Engineer: Which surface of the target, a cyanobacterial RE family transcriptional regulator, does this nanobody cover?

Target: MNIKKPLVRNQPEVGQLIRRLRLVAGLTQEQFAASLGVTYSTINRWENKRSQPSPLAIEKIERMLKAMDEQFYYF

Starting binder: QLQLVESGGGLVQAGGSMRLSCAASGSVDLFVYGWHRQAPGKQRELVAAIRGDDAKYDDSVKGRFTISRDNTKNTVYLQMNSLKVEDTAVYYCARPSMLRGKDLYWGQGTQVTVSS

Predicted complex (target, then binder):
Amino acid sequence: MNIKKPLVRNQPEVGQLIRRLRLVAGLTQEQFAASLGVTYSTINRWENKRSQPSPLAIEKIERMLKAMDEQFYYF
Amino acid sequence: QLQLVESGGGLVQAGGSMRLSCAASGSVDLFVYGWHRQAPGKQRELVAAIRGDDAKYDDSVKGRFTISRDNTKNTVYLQMNSLKVEDTAVYYCARPSMLRGKDLYWGQGTQVTVSS
């Protein structure tokens, strides 16, 4: 599944994306929260569609995804 | 946890072909995957990368190597044609770790030896 940019903030789509991204990366919710500078409960609420990530949180996720593209843009 | 396992390497004569596989323990469609190689005494170098359906290559392998993926098998491939002795190296697949920004998660490597 290719990640579309800019990311959609709305549920249920963003929660599904966040969960898939985390699981494919092999991370626990705690590890993913740490990498984004948010709490475990925040990731849990996003994935379970209990809250919507803020625009700032989406921007952090987008920066993480951009860093993930570095091998492709190395050339 | 996450596992990347390279396979398919071995001995091949110059001019020959070989396909390497990188089996992932999870889906491969979310990340950029790269094939790197390290020849004896040299630094590891990125030779091919795939992002979605788009591929890019180092000039030294363009036209000879093809990176691809099969999302149903969670596998990334490197098809290597018209092999040269200078292609001899350990080949590694890599994807972003997501734990430390730009850090990559690496497989164990598979040896490719091209004889003249």
């Amino acid at each position: 599944m290719n990640i579309k940019k800019p990311l959609v903030r709305n549920q249920p789509e963003v929660g599904q994306l966040i969960r898939r991204l985390r699981l494919v990366a092999g991370l626990t919710q705690e590890q993913f929260a740490a990498s984004l500078g948010v709490t475990y409960s925040t990731i849990n609420r996003w994935e379970n569609k209990r809250s919507q990530p803020s625009p700032l949180a989406i921007e952090k996720i987008e920066r993480m995804l951009k860093a993930m593209d570095e091998q492709f843009y190395y050339f | 946890q996450l596992q990347l396992v390279e396979s398919g390497g071995g001995l091949v004569q110059a001019g020959g072909s070989m396909r390497l596989s990188c089996a992932a323990s999870g889906s491969v469609d979310l990340f950029v995957y790269g094939w790197h190689r390290q020849a004896p005494g040299k630094q590891r170098e990125l030779v091919a990368a795939i992002r979605g359906d788009d591929a890019k290559y180092d000039d030294s392998v363009k036209g000879r190597f093809t990176i691809s993926r099969d999302n149903t098998k969670n596998t990334v491939y490197l098809q290597m044609n018209s092999l040269k002795v200078e292609d001899t190296a350990v080949y590694y697949c890599a994807r972003p770790s997501m734990l430390r920004g730009k850090d990559l998660y690496w497989g164990q490597g598979t040896q490719v030896t091209v004889s003249s």

Analyst: A mostly helical, hydrophobic patch around target L21, V24 and M68, flanked by charged R20 and D69 and extending to an aromatic tail, F72 to F75. Every structure and binding effect discussed here is computed, not measured.

Engineer: The first candidate is G101P, in the binder's CDR3, where glycine has no steady target contact. What happens?

Analyst: The predicted effect is positive, and the mutation is kept. Proline rests against target A67 and M68, probably adding nonpolar contact while stiffening the loop.

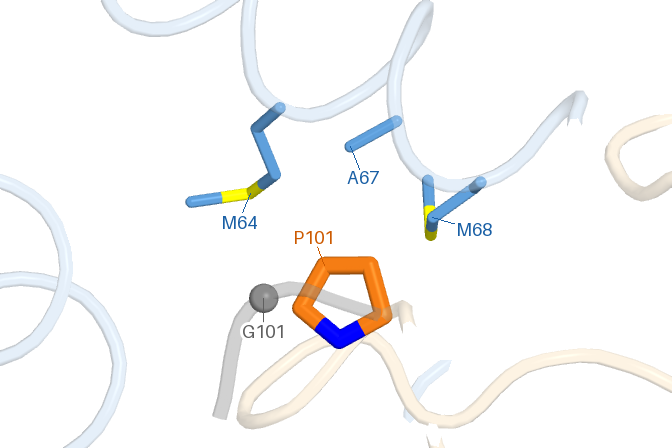
G101P beside target M64, A67 and M68, with the old residue gray, the new one orange and the target blue. In every panel, a dashed line is a polar contact in that particular model; the description keeps to bonds found in a majority of the models.

Engineer: What about L30H+G34N in CDR1? L30 lies against target I3, R20, L21 and V24, while G34 grazes target Q71.

Analyst: Against the best design so far, the predicted effect is strongly negative, with no reliable binding arrangement. Histidine may be too polar, or asparagine too bulky, but their effects cannot be separated.

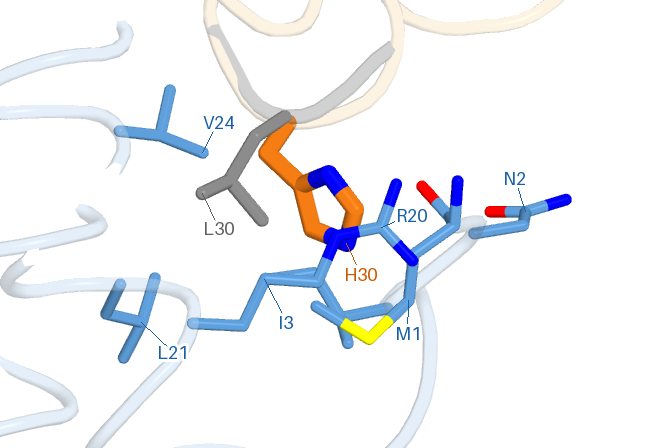
L30H overlaid on the earlier pose, near target I3, R20, L21 and V24.

Engineer: And K56R+M98F? In CDR2, K56 touches target F72 and F75. In CDR3, M98 sits among target L21, A25, L27, F32, M64 and M68.

Analyst: The pair has a positive predicted effect, and both carry forward. Arginine adds target Y73, while phenylalanine keeps methionine's neighbors and may fill that hydrophobic pocket better. Either could be responsible.

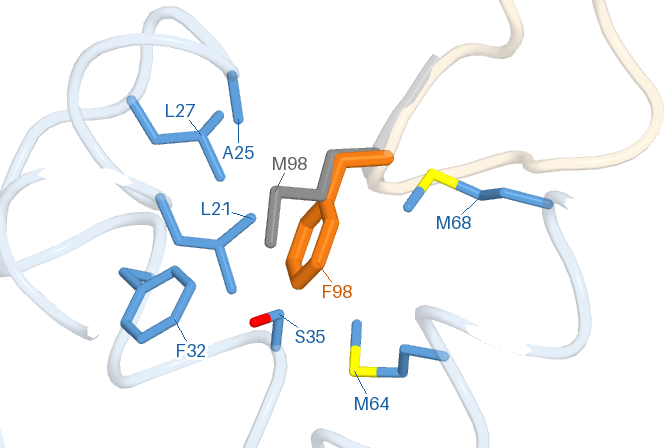
M98F among target L21, A25, L27, F32, M64 and M68.

Engineer: Next is L30E+A49L. L30 now touches target R20 and L21, and A49, in CDR2, meets target Q71 and F72.

Analyst: The predicted effect is very negative, and the binder cannot be placed confidently. A charge beside target L21 could be costly, or branched leucine could fit poorly against the tail.

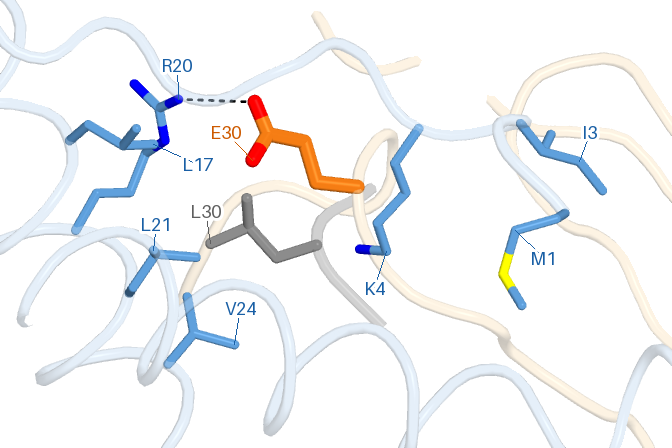
L30E near target L17, R20, L21 and V24.

Engineer: D29 in CDR1 forms a salt bridge with target R20. How does D29I fare?

Analyst: It has a large negative predicted effect and leaves no dependable pose. Isoleucine cannot pair with arginine's charge, suggesting that the bridge helps anchor CDR1.

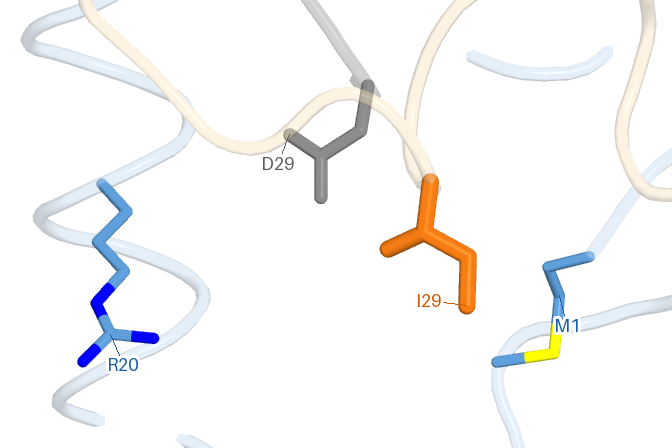
D29I beside target M1 and R20.

Engineer: S97 in CDR3 only brushes target M68. What does S97D do?

Analyst: The predicted effect is essentially neutral, so serine stays. Aspartate also just brushes that methionine, probably leaving its charge outside the packed interface.

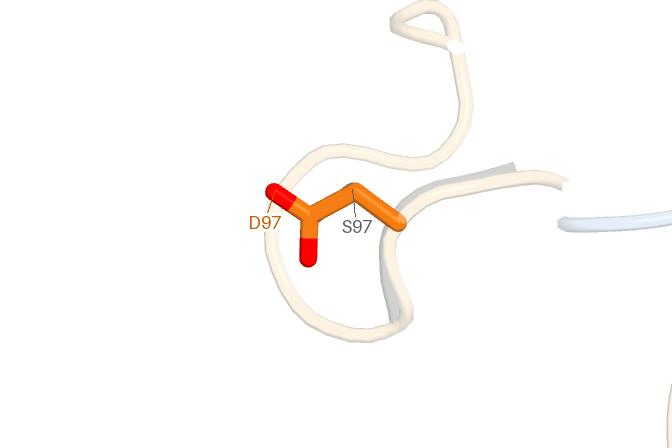
S97D, with no target residue close enough to be drawn.

Engineer: How about F98L, where phenylalanine occupies the pocket between target L21, L27, F32 and M68?

Analyst: The predicted effect is sharply negative. Leucine keeps most pocket contacts but misses target L27. Elsewhere, binder S27 loses a hydrogen bond to target R20, and binder F31 and R51 lose packing against target L21 and D69, respectively. Methionine and phenylalanine both reach farther, which may seat the whole binder better.

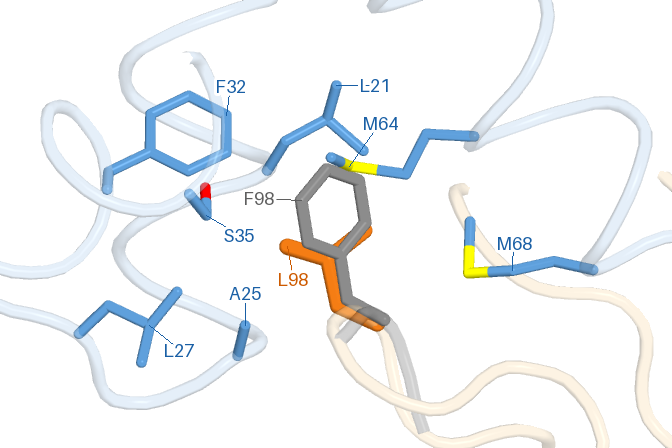
F98L among target L21, A25, L27, F32, M64 and M68.

Engineer: R95 in CDR3 hydrogen-bonds to the backbone of target V24. What follows from R95G?

Analyst: A strongly negative predicted effect, without a trustworthy pose. Glycine removes the side chain's hydrogen-bond donors and may also loosen the loop.

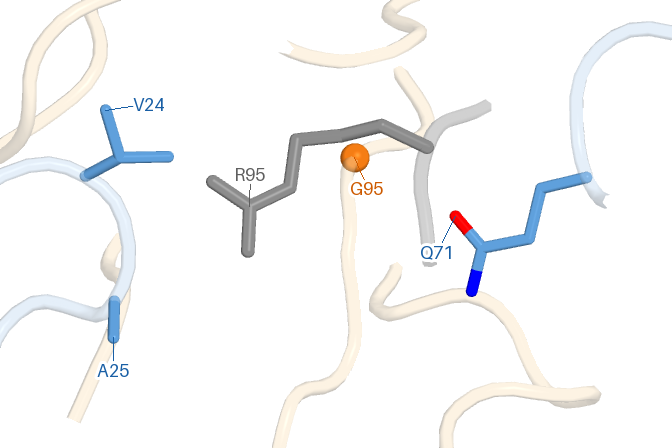
R95G near target V24, A25 and Q71.

Engineer: What if L30, against target R20 and L21, changes alone, as L30F?

Analyst: The predicted effect is about neutral, and leucine stays. Phenylalanine additionally reaches target L17 and V24, and binder L2 picks up target A25, but binder F31 loses target L21. The gains and the loss may cancel.

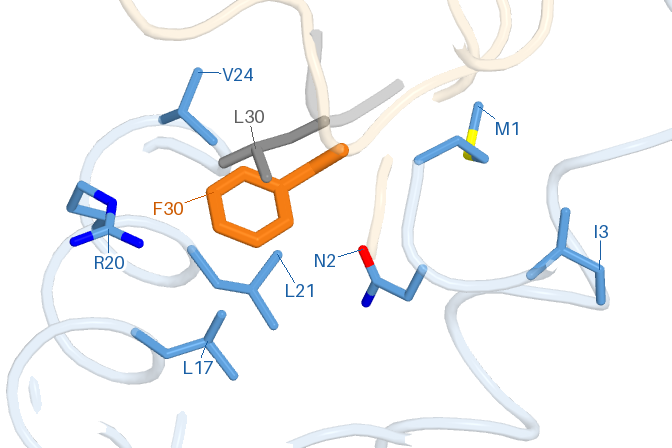
L30F near target L17, R20, L21 and V24.

Engineer: R56 lies along target F72, Y73 and F75. What about R56F?

Analyst: Its predicted effect is heavily negative, and no convincing complex emerges. Despite the aromatic neighbors, this position may need the flexibility or charged tip that lysine and arginine share.

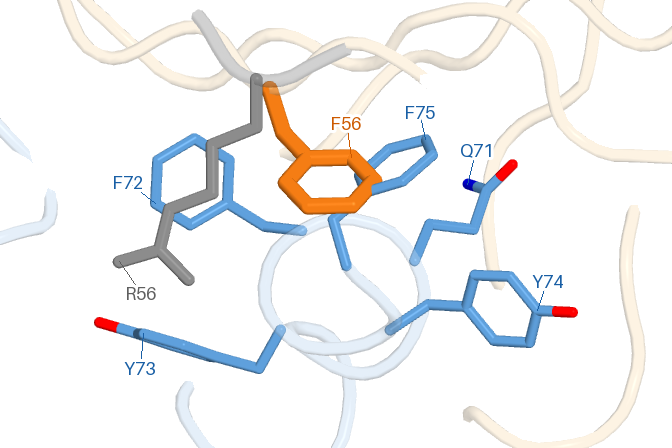
R56F overlaid on the earlier pose, beside target F72, Y73 and F75.

Engineer: And A49Y, where alanine touches target Q71 and F72?

Analyst: The predicted effect is strongly positive, making this the best design so far. Tyrosine meets target F72, Y73 and F75. Target F72 trades binder R51, D54 and R56 for framework residues H36 and L46, while binder P96 gains target Q71. The large ring seems to settle the aromatic tail into a better arrangement.

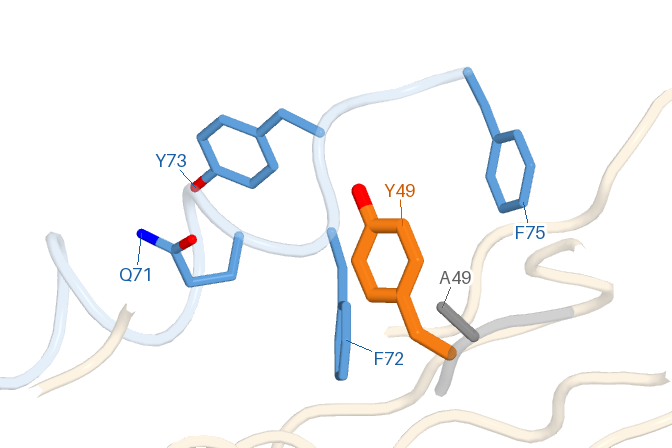
A49Y beside target Q71, F72, Y73 and F75.

Engineer: On that design, L30 still contacts target R20 and L21. How does L30Y compare?

Analyst: Here the predicted effect is negative. Tyrosine touches target L7, L17 and L21 but leaves R20, and binder L46 loses target Y74. Since phenylalanine is tolerated, the hydroxyl may be the difficulty, although that comparison predates A49Y.

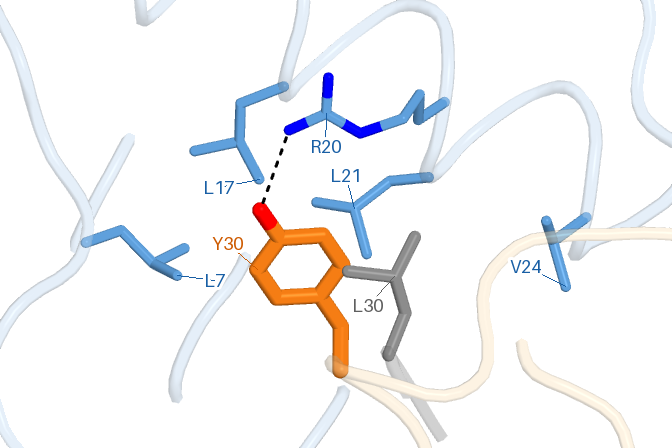
L30Y near target L7, L17, R20 and L21.

Engineer: P96 in CDR3 nestles against target M68, Q71 and F72. What comes of P96R?

Analyst: The predicted effect is very negative, with no reliable placement. A long, charged side chain probably crowds this spot, and the loop loses proline's constraint.

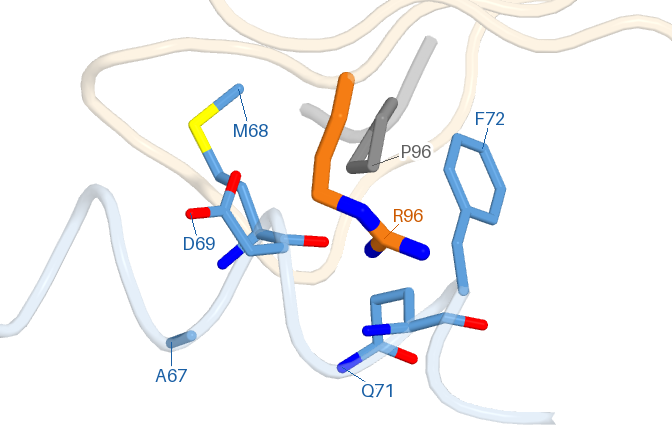
P96R overlaid on the earlier pose, near target M68, Q71 and F72.

Engineer: Consider G26R+R56S. G26 in CDR1 skims target V24, and R56 now touches only target F75.

Analyst: Together they have a large negative predicted effect, and the pose is uncertain. Serine may be too short to reach the tail, or replacing glycine may distort CDR1. Neither is isolated here.

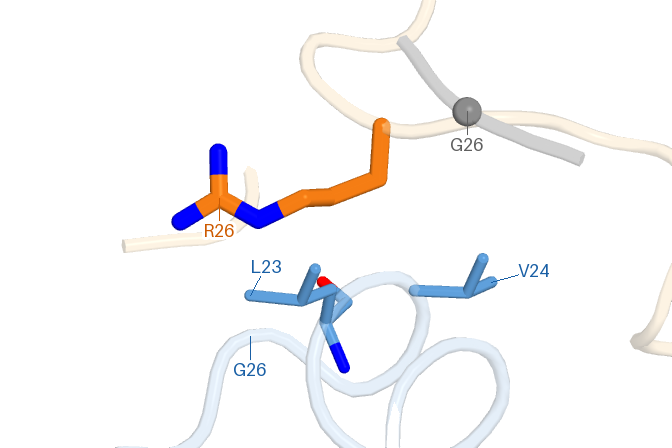
G26R near target L23, V24 and G26.

Engineer: What of D29E+P96A? D29 pairs with target R20, and P96 contacts target M68, Q71 and F72.

Analyst: The predicted effect is again strongly negative, with no credible pose. Glutamate keeps the charge but may misalign the bridge, while alanine offers less packing and rigidity. Either or both could matter.

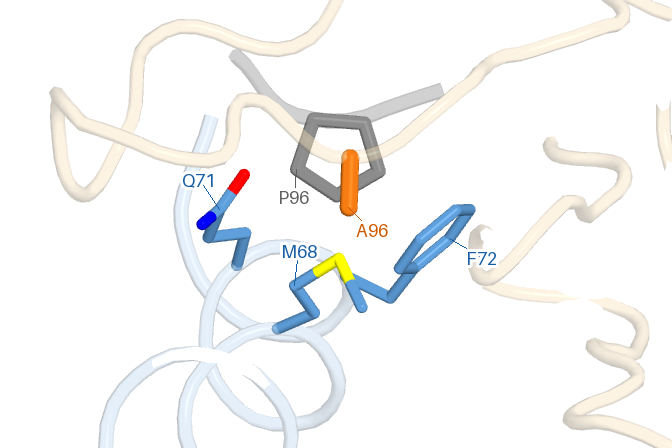
P96A beside target M68, Q71 and F72.

Engineer: R51 in CDR2 lies against target D69 and forms a salt bridge with it. How does R51K do?

Analyst: The predicted effect is sharply negative, despite the conserved charge. Lysine instead hydrogen-bonds to the backbone of target D69. The bridge probably depends on arginine's reach and broad, flat tip.

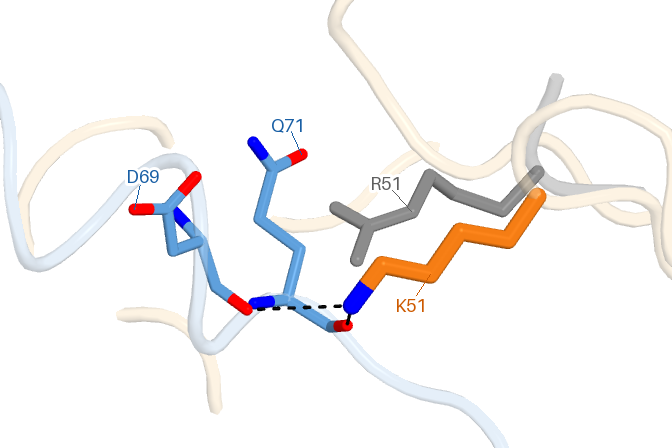
R51K near target D69 and Q71, with the old binder overlaid on the new pose.

Engineer: Y49 touches target F72, Y73 and F75. What happens with Y49F?

Analyst: The predicted effect is roughly neutral, so tyrosine stays. Phenylalanine keeps the same partners, suggesting that the ring matters and the hydroxyl adds little.

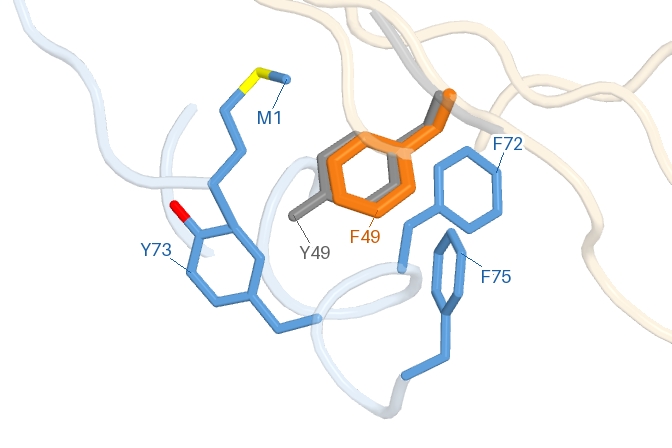
Y49F beside target F72, Y73 and F75.

Engineer: Which design is best overall?

Analyst: The one carrying A49Y+K56R+M98F+G101P, whose predicted effect relative to the start is strongly positive, with a confidently modelled interface.

Final binder: QLQLVESGGGLVQAGGSMRLSCAASGSVDLFVYGWHRQAPGKQRELVAYIRGDDARYDDSVKGRFTISRDNTKNTVYLQMNSLKVEDTAVYYCARPSFLRPKDLYWGQGTQVTVSS

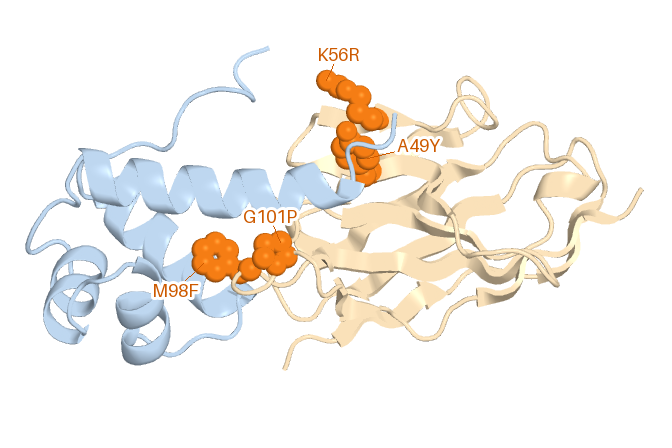
The final complex, with the target pale blue, the binder pale orange and the A49Y+K56R+M98F+G101P side chains as orange spheres.

Engineer: So what does this target want from a binder?

Analyst: The predictions favor an aromatic ring at binder position 49 against the target's tail, a far-reaching hydrophobic side chain such as phenylalanine at 98 in the pocket, and prolines at 96 and 101 beside target M68. Around that core, they favor binder D29 paired with target R20, binder R51 with target D69, and binder R95 with the backbone of target V24. Binder position 56 suits a long, positive side chain, and 30 suits leucine or phenylalanine.

They disfavor removing those polar anchors, or placing leucine at 98, phenylalanine at 56 or tyrosine at 30. Even a conservative swap, such as lysine at 51, can carry a large predicted cost.